# A minibinder against an exposed strand of an Asp23/Gls24 protein

The binder covered an exposed β-strand, the neighboring face of a helix and the adjoining loops of its target, an Asp23/Gls24 family envelope stress response protein from Eubacteriales. This surface offered backbone groups for strand pairing beside a nonpolar patch bordered by charged residues.

Target sequence: MNKKVNNTGASLRISNDVLTKIAEVAATEIRGVASEGEHLVICDKNMAQFTGKIMPQSPVKAVLKNDAVEVTVSIVVLQGFKAENVARSVQESVKSAIQNMAGISVSKVNVKIADIMLSKSAD

Starting minibinder (67 residues): SDEKKVKIKTENGLNVLAIKKGKRILFKFSDDDDDDDDDDDWIEFPIKILKSLDDPDMKKAIKLILN

In silico complex, binder last:
């Protein structure tokens, strides 16, 4: 029961756009995930551009079922990081962020690795 | 339908299930030997980038599933 959220006319008041934004931001916080600010980067080839470039689809998809959320996040992993470890950290971060910020159970977080790119030297 | 599956155990004791779906390989990881993979989160890679992966367990699974 989501009584702490404002409207109680439906079992879930959080829009899909909000859920996908929460997930995207949470994913960008993980070291080894390519990002530009709060936006994930996805491409089928090495990272050439982040801004204005094609992402065939949104990098995040959220589906609500039975008062729980299934999330799929597409990421680009920086070279030099273990892809499995990055992906698992993304799974944990996204699950935590949605549950803490939206108060909705997360049943799955699936991670699609679209590409691996050269490491940023920024940290 | 025509999905190949390979299951291996990592040196850290994780179970890795690899499923080939066309041009992509899907991976599921489990800490125990239970076979309830329908509920497991997955991680997916395009085959074209798999030679660039550094993870030896994923590389092993890829070698087996592409054989």
């Amino acid at each position: 029961m989501n009584k702490k959220v404002n409207n109680t006319g439906a079992s879930l008041r959080i829009s899909n756009d909000v859920l996908t934004k929460i997930a995207e931001v949470a994913a960008t916080e993980i070291r080894g995930v390519a990002s530009e600010g709060e936006h994930l980067v996805i491409c089928d080839k090495n990272m050439a551009q982040f801004t204005g470039k094609i992402m065939p689809q949104s990098p995040v998809k959220a589906v609500l079922k039975n008062d729980a959320v299934e999330v799929t996040v597409s990421i680009v992993v920086l070279q030099g990081f273990k892809a499995e470890n990055v992906a698992r950290s993304v799974q944990e971060s996204v699950k935590s962020a949605i549950q803490n910020m939206a108060g909705i159970s997360v049943s799955k977080v699936n991670v699609k690795i679209a590409d691996i790119m050269l490491s940023k030297s920024a940290d | 339908s025509d999905e190949k599956k390979v299951k291996i155990k990592t040196e850290n004791g994780l179970n890795v299930l690899a499923i080939k779906k066309g041009k992509r390989i899907l991976f599921k990881f489990s800490d125990d030997d239970d076979d309830d993979d329908d509920d497991d989160d997955w991680i997916e890679f395009p085959i074209k980038i798999l030679k660039s992966l550094d993870d030896p367990d994923m590389k092993k699974a890829i070698k087996l599933i592409l054989n």

All structures and changes in binding were computed, and none was confirmed by measurement. Target residues are labeled as such below, and all others belong to the binder.

In the starting model, W42 and E44 on the binder's fourth strand paired with the backbone of target V111 and I113. I43 and F45 lay against target A87 and A83, respectively, and both touched target I113. At one end of the strand, D41 hydrogen-bonded to the backbone of target V109; beyond the other, I49 and L53 covered target I116. Each trial modified the current lead, initially the starting design, and was compared with it.

## 1. S52K

S52K was expected to leave binding about as it was. In the first helix, serine had only grazed target I116, whereas lysine rested against it and formed a salt bridge with target D115. Contacts were also gained elsewhere, but W42 lost some with target T72 and N110, so gains and losses may have canceled. The change was not kept.

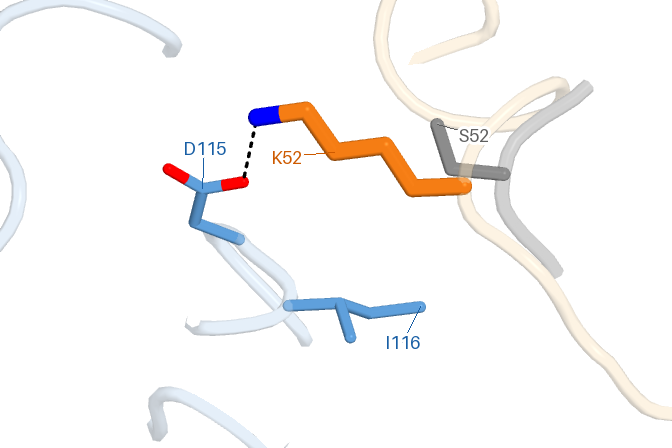
S52K beside target D115 and I116, with the old side chain in gray, the new one in orange and target residues in blue. Dashes in these pictures mark polar contacts in a single prediction; the text counts only contacts that most of the models share.

## 2. F45A and P46L

On this prediction, F45A with P46L would make binding far weaker. On the pairing strand, F45 had covered target A83 and I113, while P46 lightly touched target I113 and A114. The variant could not be placed reliably and was discarded. Lost nonpolar bulk or altered backbone geometry could have been responsible, but neither change was isolated.

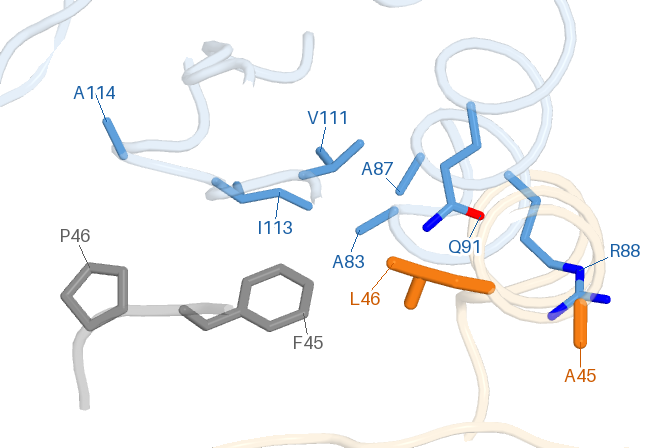
F45A and P46L laid onto the earlier pose, near target A83, I113 and A114.

## 3. K48A

Here K48A was examined, and modeled binding was essentially unaffected. Neither lysine nor alanine made a persistent target contact from this position in the first helix, suggesting that lysine contributed little in the starting design. The current lead stood.

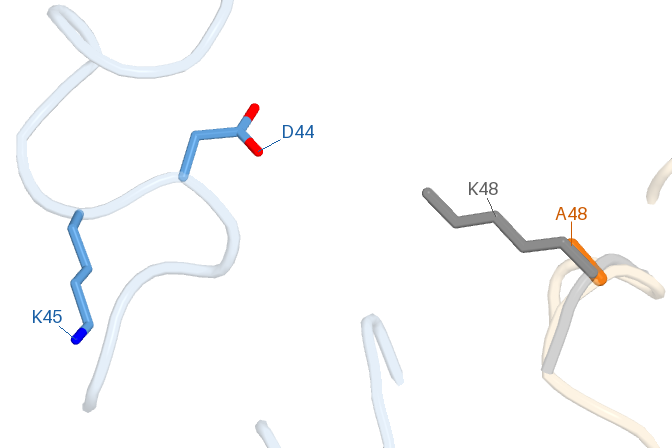
K48A with target D44 and K45.

## 4. I43E

With I43E in the binder, predicted affinity fell sharply. Isoleucine had reached from the pairing strand to target A87 and I113, and no dependable binding arrangement emerged for glutamate. Placing a carboxylate against these nonpolar residues probably cost both hydration and hydrophobic contact. Isoleucine was retained.

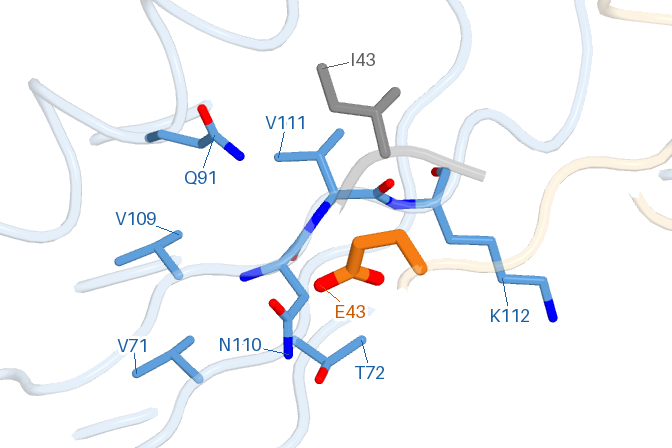
I43E superimposed on the earlier pose, with target Q91, V109 and V111.

## 5. K48N

K48N was expected to make little difference to binding. Lysine had lacked a stable partner, and asparagine merely brushed target N46. As with alanine, the shorter side chain appeared to lose or add little, and it was not adopted.

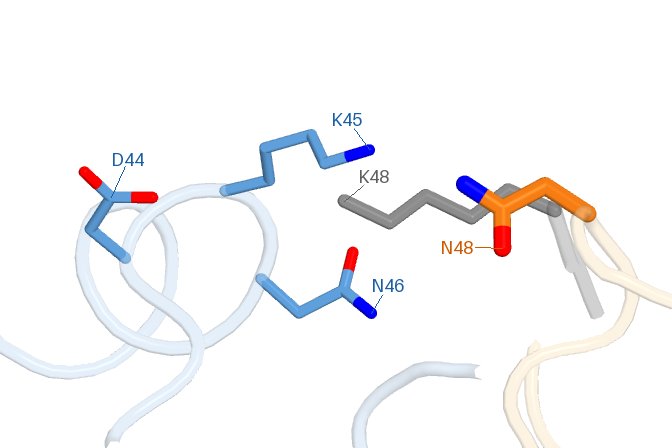
K48N with target D44, K45 and N46.

## 6. F45I and K48E

By this prediction, F45I with K48E would leave binding much the same. I45 preserved the contact with target I113 but not target A83, and E48, like lysine, found no steady partner. W42 lost some contacts while gaining a backbone hydrogen bond to target Q91. A smaller hydrophobe thus seemed adequate at position 45, although neither change was carried forward.

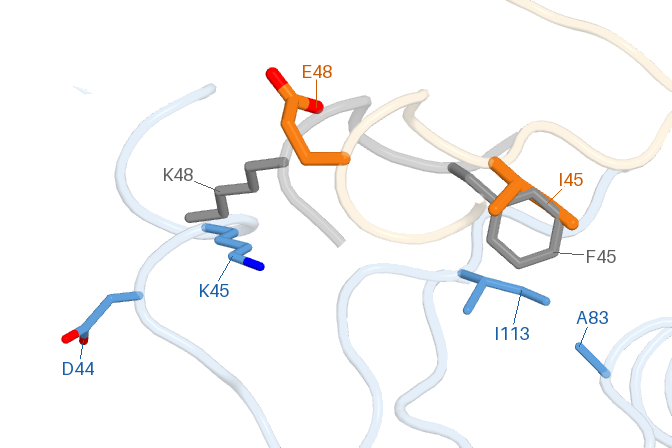
F45I and K48E with target D44, K45, A83 and I113.

## 7. D41L

This trial examined D41L, which greatly diminished predicted binding. Aspartate, in the loop entering the pairing strand, had hydrogen-bonded to the backbone of target V109. The leucine variant had no well-defined placement, plausibly because its side chain could not supply that polar contact. It was rejected.

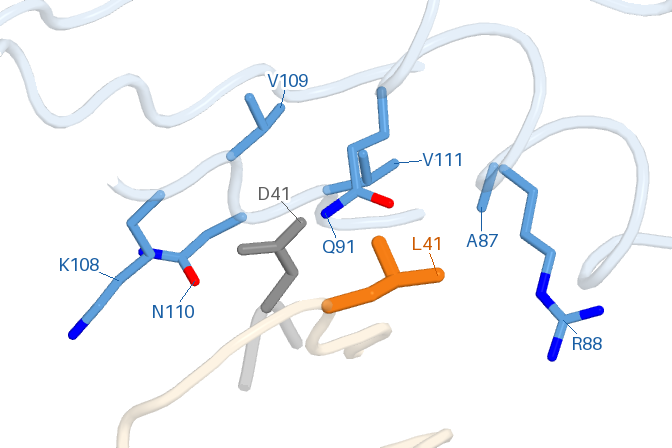
D41L with target Q91, K108, V109 and N110.

## 8. D41Q

When the binder carried D41Q, its computed affinity rose. Glutamine kept the hydrogen bond to the backbone of target V109, added one to target Q91 and lay against target Q91 and K108. Its longer, neutral polar side chain apparently bridged the target's strand and helix. Elsewhere, new hydrogen bonds joined R24 to the backbone of target I113 and the W42 backbone to target Q91, although I43 lost contact with target I113. This variant became the current lead.

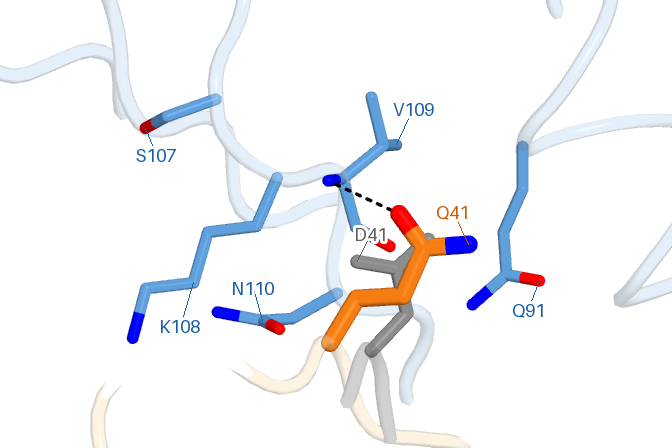
D41Q with target Q91, K108 and V109.

## 9. Q41H and D55E

Q41H with D55E was expected to weaken binding severely. In the current lead, Q41 bonded to target Q91 and V109, while the loop residue D55 contacted target E84 and formed a salt bridge with target R88. The variant gave no reliable complex and was dropped. A rigid imidazole might have missed glutamine's partners, but the longer acid at position 55 could also have contributed.

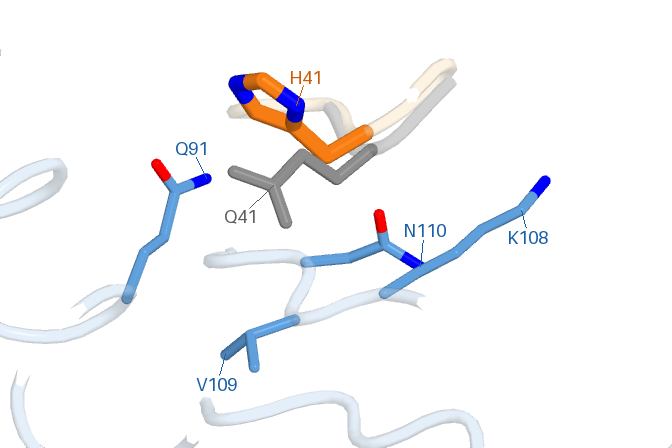
Q41H with target Q91, K108, V109 and N110.

## 10. Q41Y and F45M

On this prediction, Q41Y with F45M would make binding weaker. Tyrosine lay against target Q91, K108 and V109 without glutamine's hydrogen bonds. Methionine kept contact with target I113 but lost target A83 and E84. The binder also shifted, and R24 lost its contacts with the target strand. Either change could have contributed, and neither was kept.

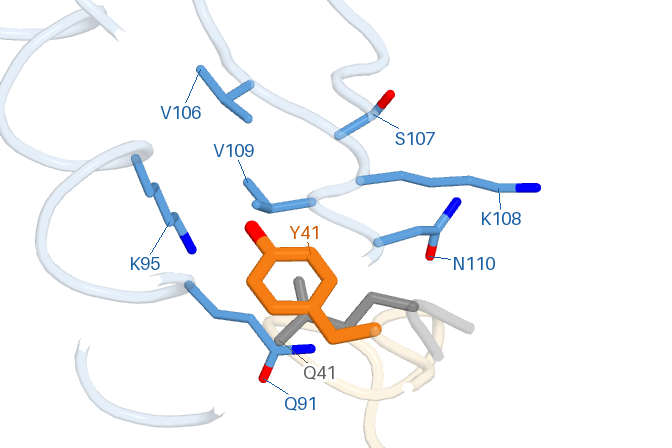
Q41Y with target Q91, K95, K108 and V109.

## 11. D40L and W42Y

Here D40L and W42Y were examined together, and predicted binding was enhanced. Loop position 40 only skimmed target K108 before and after. On the strand, Y42 preserved backbone pairing with target V111 and packing against target N110 and K112, but gave up tryptophan's contact with target T72 and its side-chain hydrogen bond to target N110. E44 took over from R24 in lying against target K112. These contacts did not clearly explain the gain or assign it to either change. Both entered the current lead.

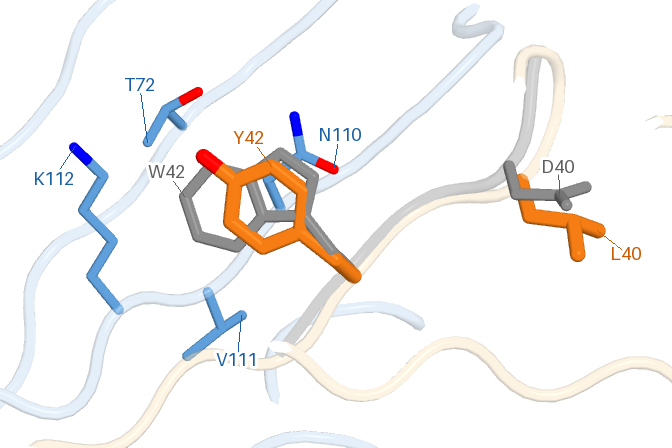
D40L and W42Y with target T72, N110, V111 and K112.

## 12. Q41Y and F45I

With Q41Y and F45I in the binder, modeled affinity dropped steeply. Q41 had hydrogen-bonded to target Q91 and V109, and F45 had covered target A83, E84 and I113; the variant's placement was too uncertain to assign contacts. Because F45I had been tolerated in trial 6, losing glutamine was the likelier cause, although a combined effect remained possible. The pair was discarded.

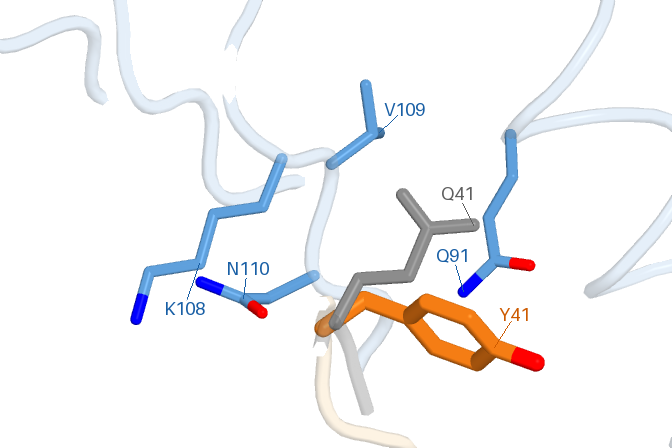
Q41Y with target Q91, K108, V109 and N110.

## 13. F45L

F45L was expected to leave binding roughly unchanged. Leucine retained only target I113 among phenylalanine's partners. Meanwhile, I43 regained contact with that residue and R24 lost its hydrogen bond to it. Nonpolar coverage of target I113 seemed to matter more than aromaticity, but with no advantage to leucine, F45 stayed.

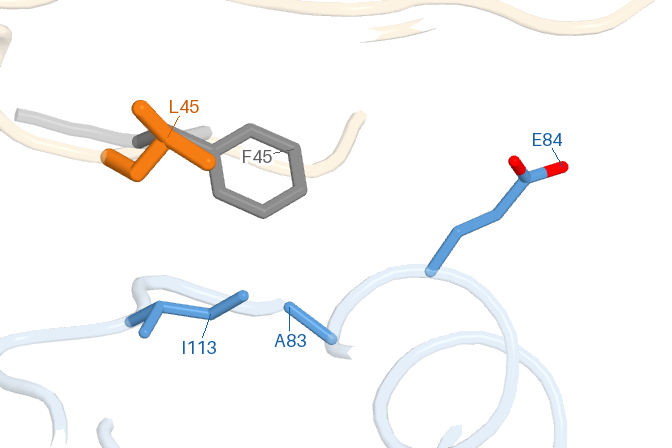
F45L with target A83, E84 and I113.

## 14. L40F and F45D

According to the prediction, L40F with F45D would make binding much weaker. L40 had scarcely reached target K108, whereas F45 had covered the nonpolar patch at target A83 and I113. No trustworthy arrangement was obtained. Introducing a carboxylate into that patch, near target E84, was the more plausible cause, though L40F was not tested separately. The current lead was unchanged.

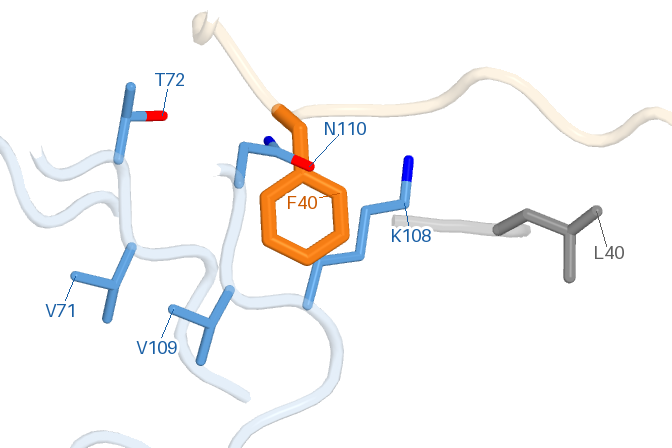
L40F laid onto the earlier pose, with target K108, V109 and N110.

## 15. D55Y

This trial examined D55Y, and computed binding was largely unaffected. In the model of the current lead, this loop aspartate lay near the like charge of target E84. Tyrosine removed that apposition, rested against target K82 and E84, and hydrogen-bonded to the backbone of target A83 and E84. The contacts did not explain the lack of benefit, and the change was not retained.

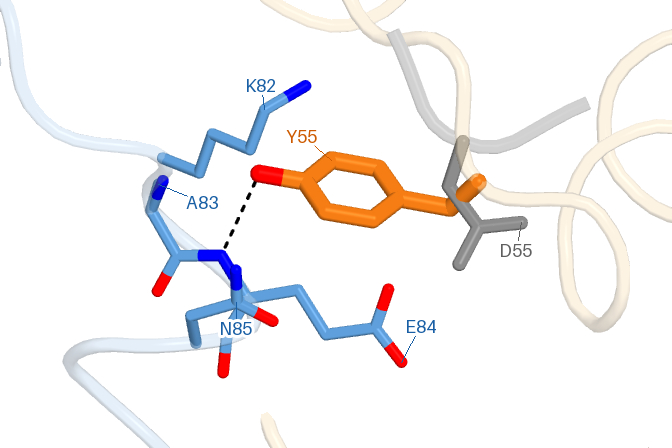
D55Y with target K82, A83, E84 and N85.

## 16. F45I

When the binder carried F45I alone, its predicted affinity held about steady. Like leucine, isoleucine maintained contact with target I113 while losing target A83 and E84. This suggested that the large loss in trial 12 had depended on Q41Y, alone or in combination. The current lead kept phenylalanine.

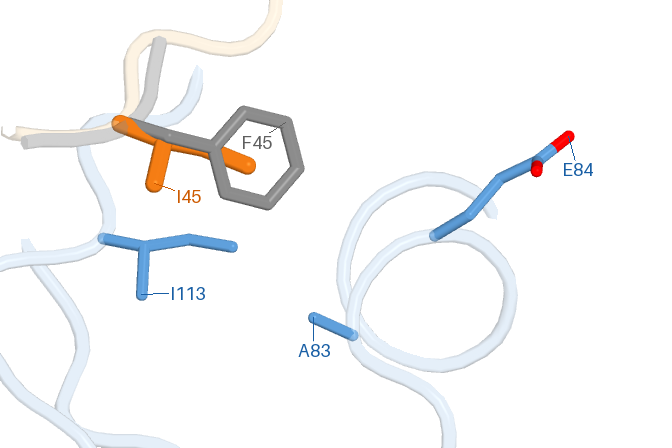
F45I with target A83, E84 and I113.

## 17. M58R

M58R was expected to weaken binding. Methionine in the second helix had rested against target E84. Arginine kept that contact and added a salt bridge, but also brought its positive charge close to target R88. Repulsion and the cost of desolvation may have outweighed the new ion pair. Methionine was kept.

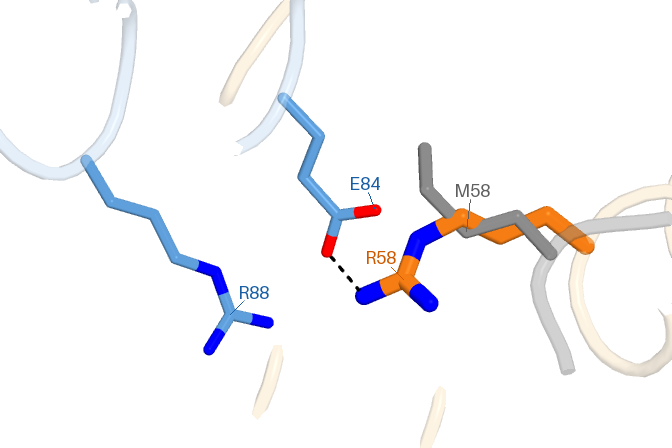
M58R with target E84 and R88.

## 18. E44R

On this prediction, E44R would make binding far weaker. Glutamate had paired through its backbone with target V111 and I113 while lying against target K112. The arginine variant could not be positioned with confidence and was rejected. Since arginine could in principle make the same backbone bonds, repulsion from target K112 was a likely explanation.

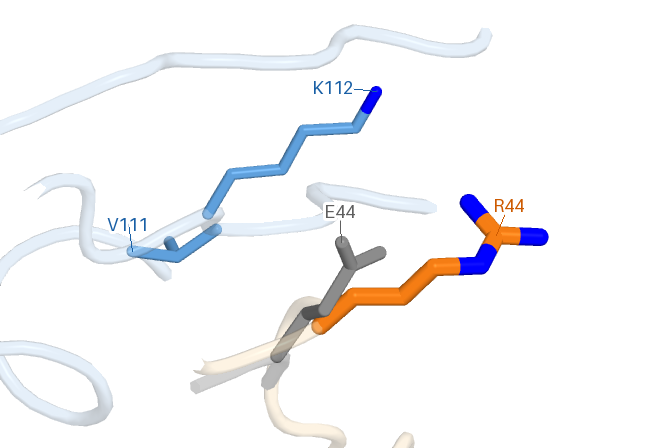
E44R superimposed on the earlier pose, with target V111 and K112.

## 19. K48Y

Here K48Y was examined, and it enhanced modeled binding. In the current lead, lysine formed a salt bridge with target D115. Tyrosine replaced this with a hydrogen bond, and also lay against target I116 and bonded to its backbone. The ring and hydroxyl apparently engaged this loop in a way that alanine, asparagine and glutamate had not, although those were tested on the starting design. The change was adopted.

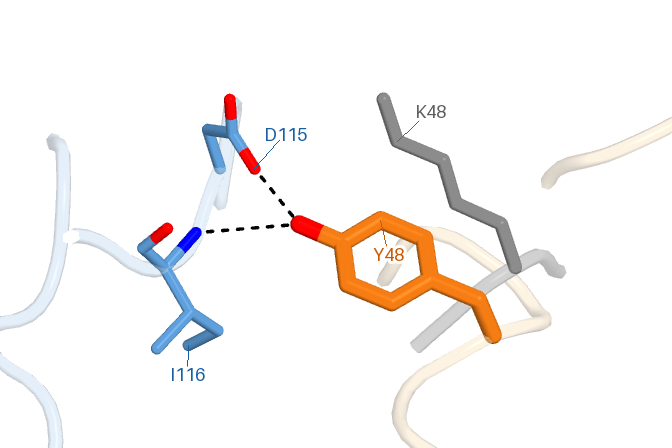
K48Y with target D115 and I116.

## The resulting design

The best design came from trial 19 and carried D40L, D41Q, W42Y and K48Y. It was predicted to bind far better than the starting design, with a confidently modeled interface.

Final sequence: SDEKKVKIKTENGLNVLAIKKGKRILFKFSDDDDDDDDDLQYIEFPIYILKSLDDPDMKKAIKLILN

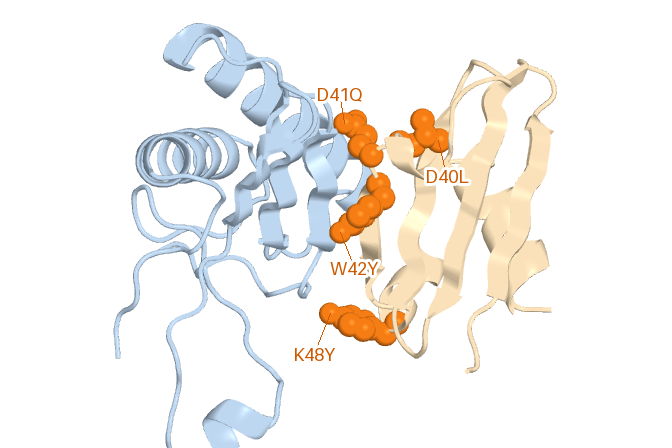
The final complex, with the target in pale blue, the binder in pale orange and side chains differing from the start as orange spheres.

## What the predictions favored

The predictions favored a binder strand paired through positions 42 and 44 with the backbone of target V111 and I113. Tyrosine at 42 lay over target N110 and K112, although its benefit was seen only together with D40L. Glutamate at 44 suited the neighboring target K112. The intervening face called for hydrophobic side chains: isoleucine at 43 against target A87, and phenylalanine, leucine or isoleucine at 45 against target I113.

On either side of this strand, the models favored side chains able both to pack and to hydrogen-bond to the target backbone. Glutamine at 41 reached target V109, though its bond to target Q91 did not persist in the final model, and tyrosine at 48 reached target D115 and I116. Extra contacts from positions 52 and 55 brought no clear gain.

The predictions argued against acidic residues on the nonpolar patch and against arginine near target K112 or R88. They also disfavored leucine at 41 and, on the evidence of paired changes only, histidine or tyrosine at 41 and alanine at 45 with leucine at 46.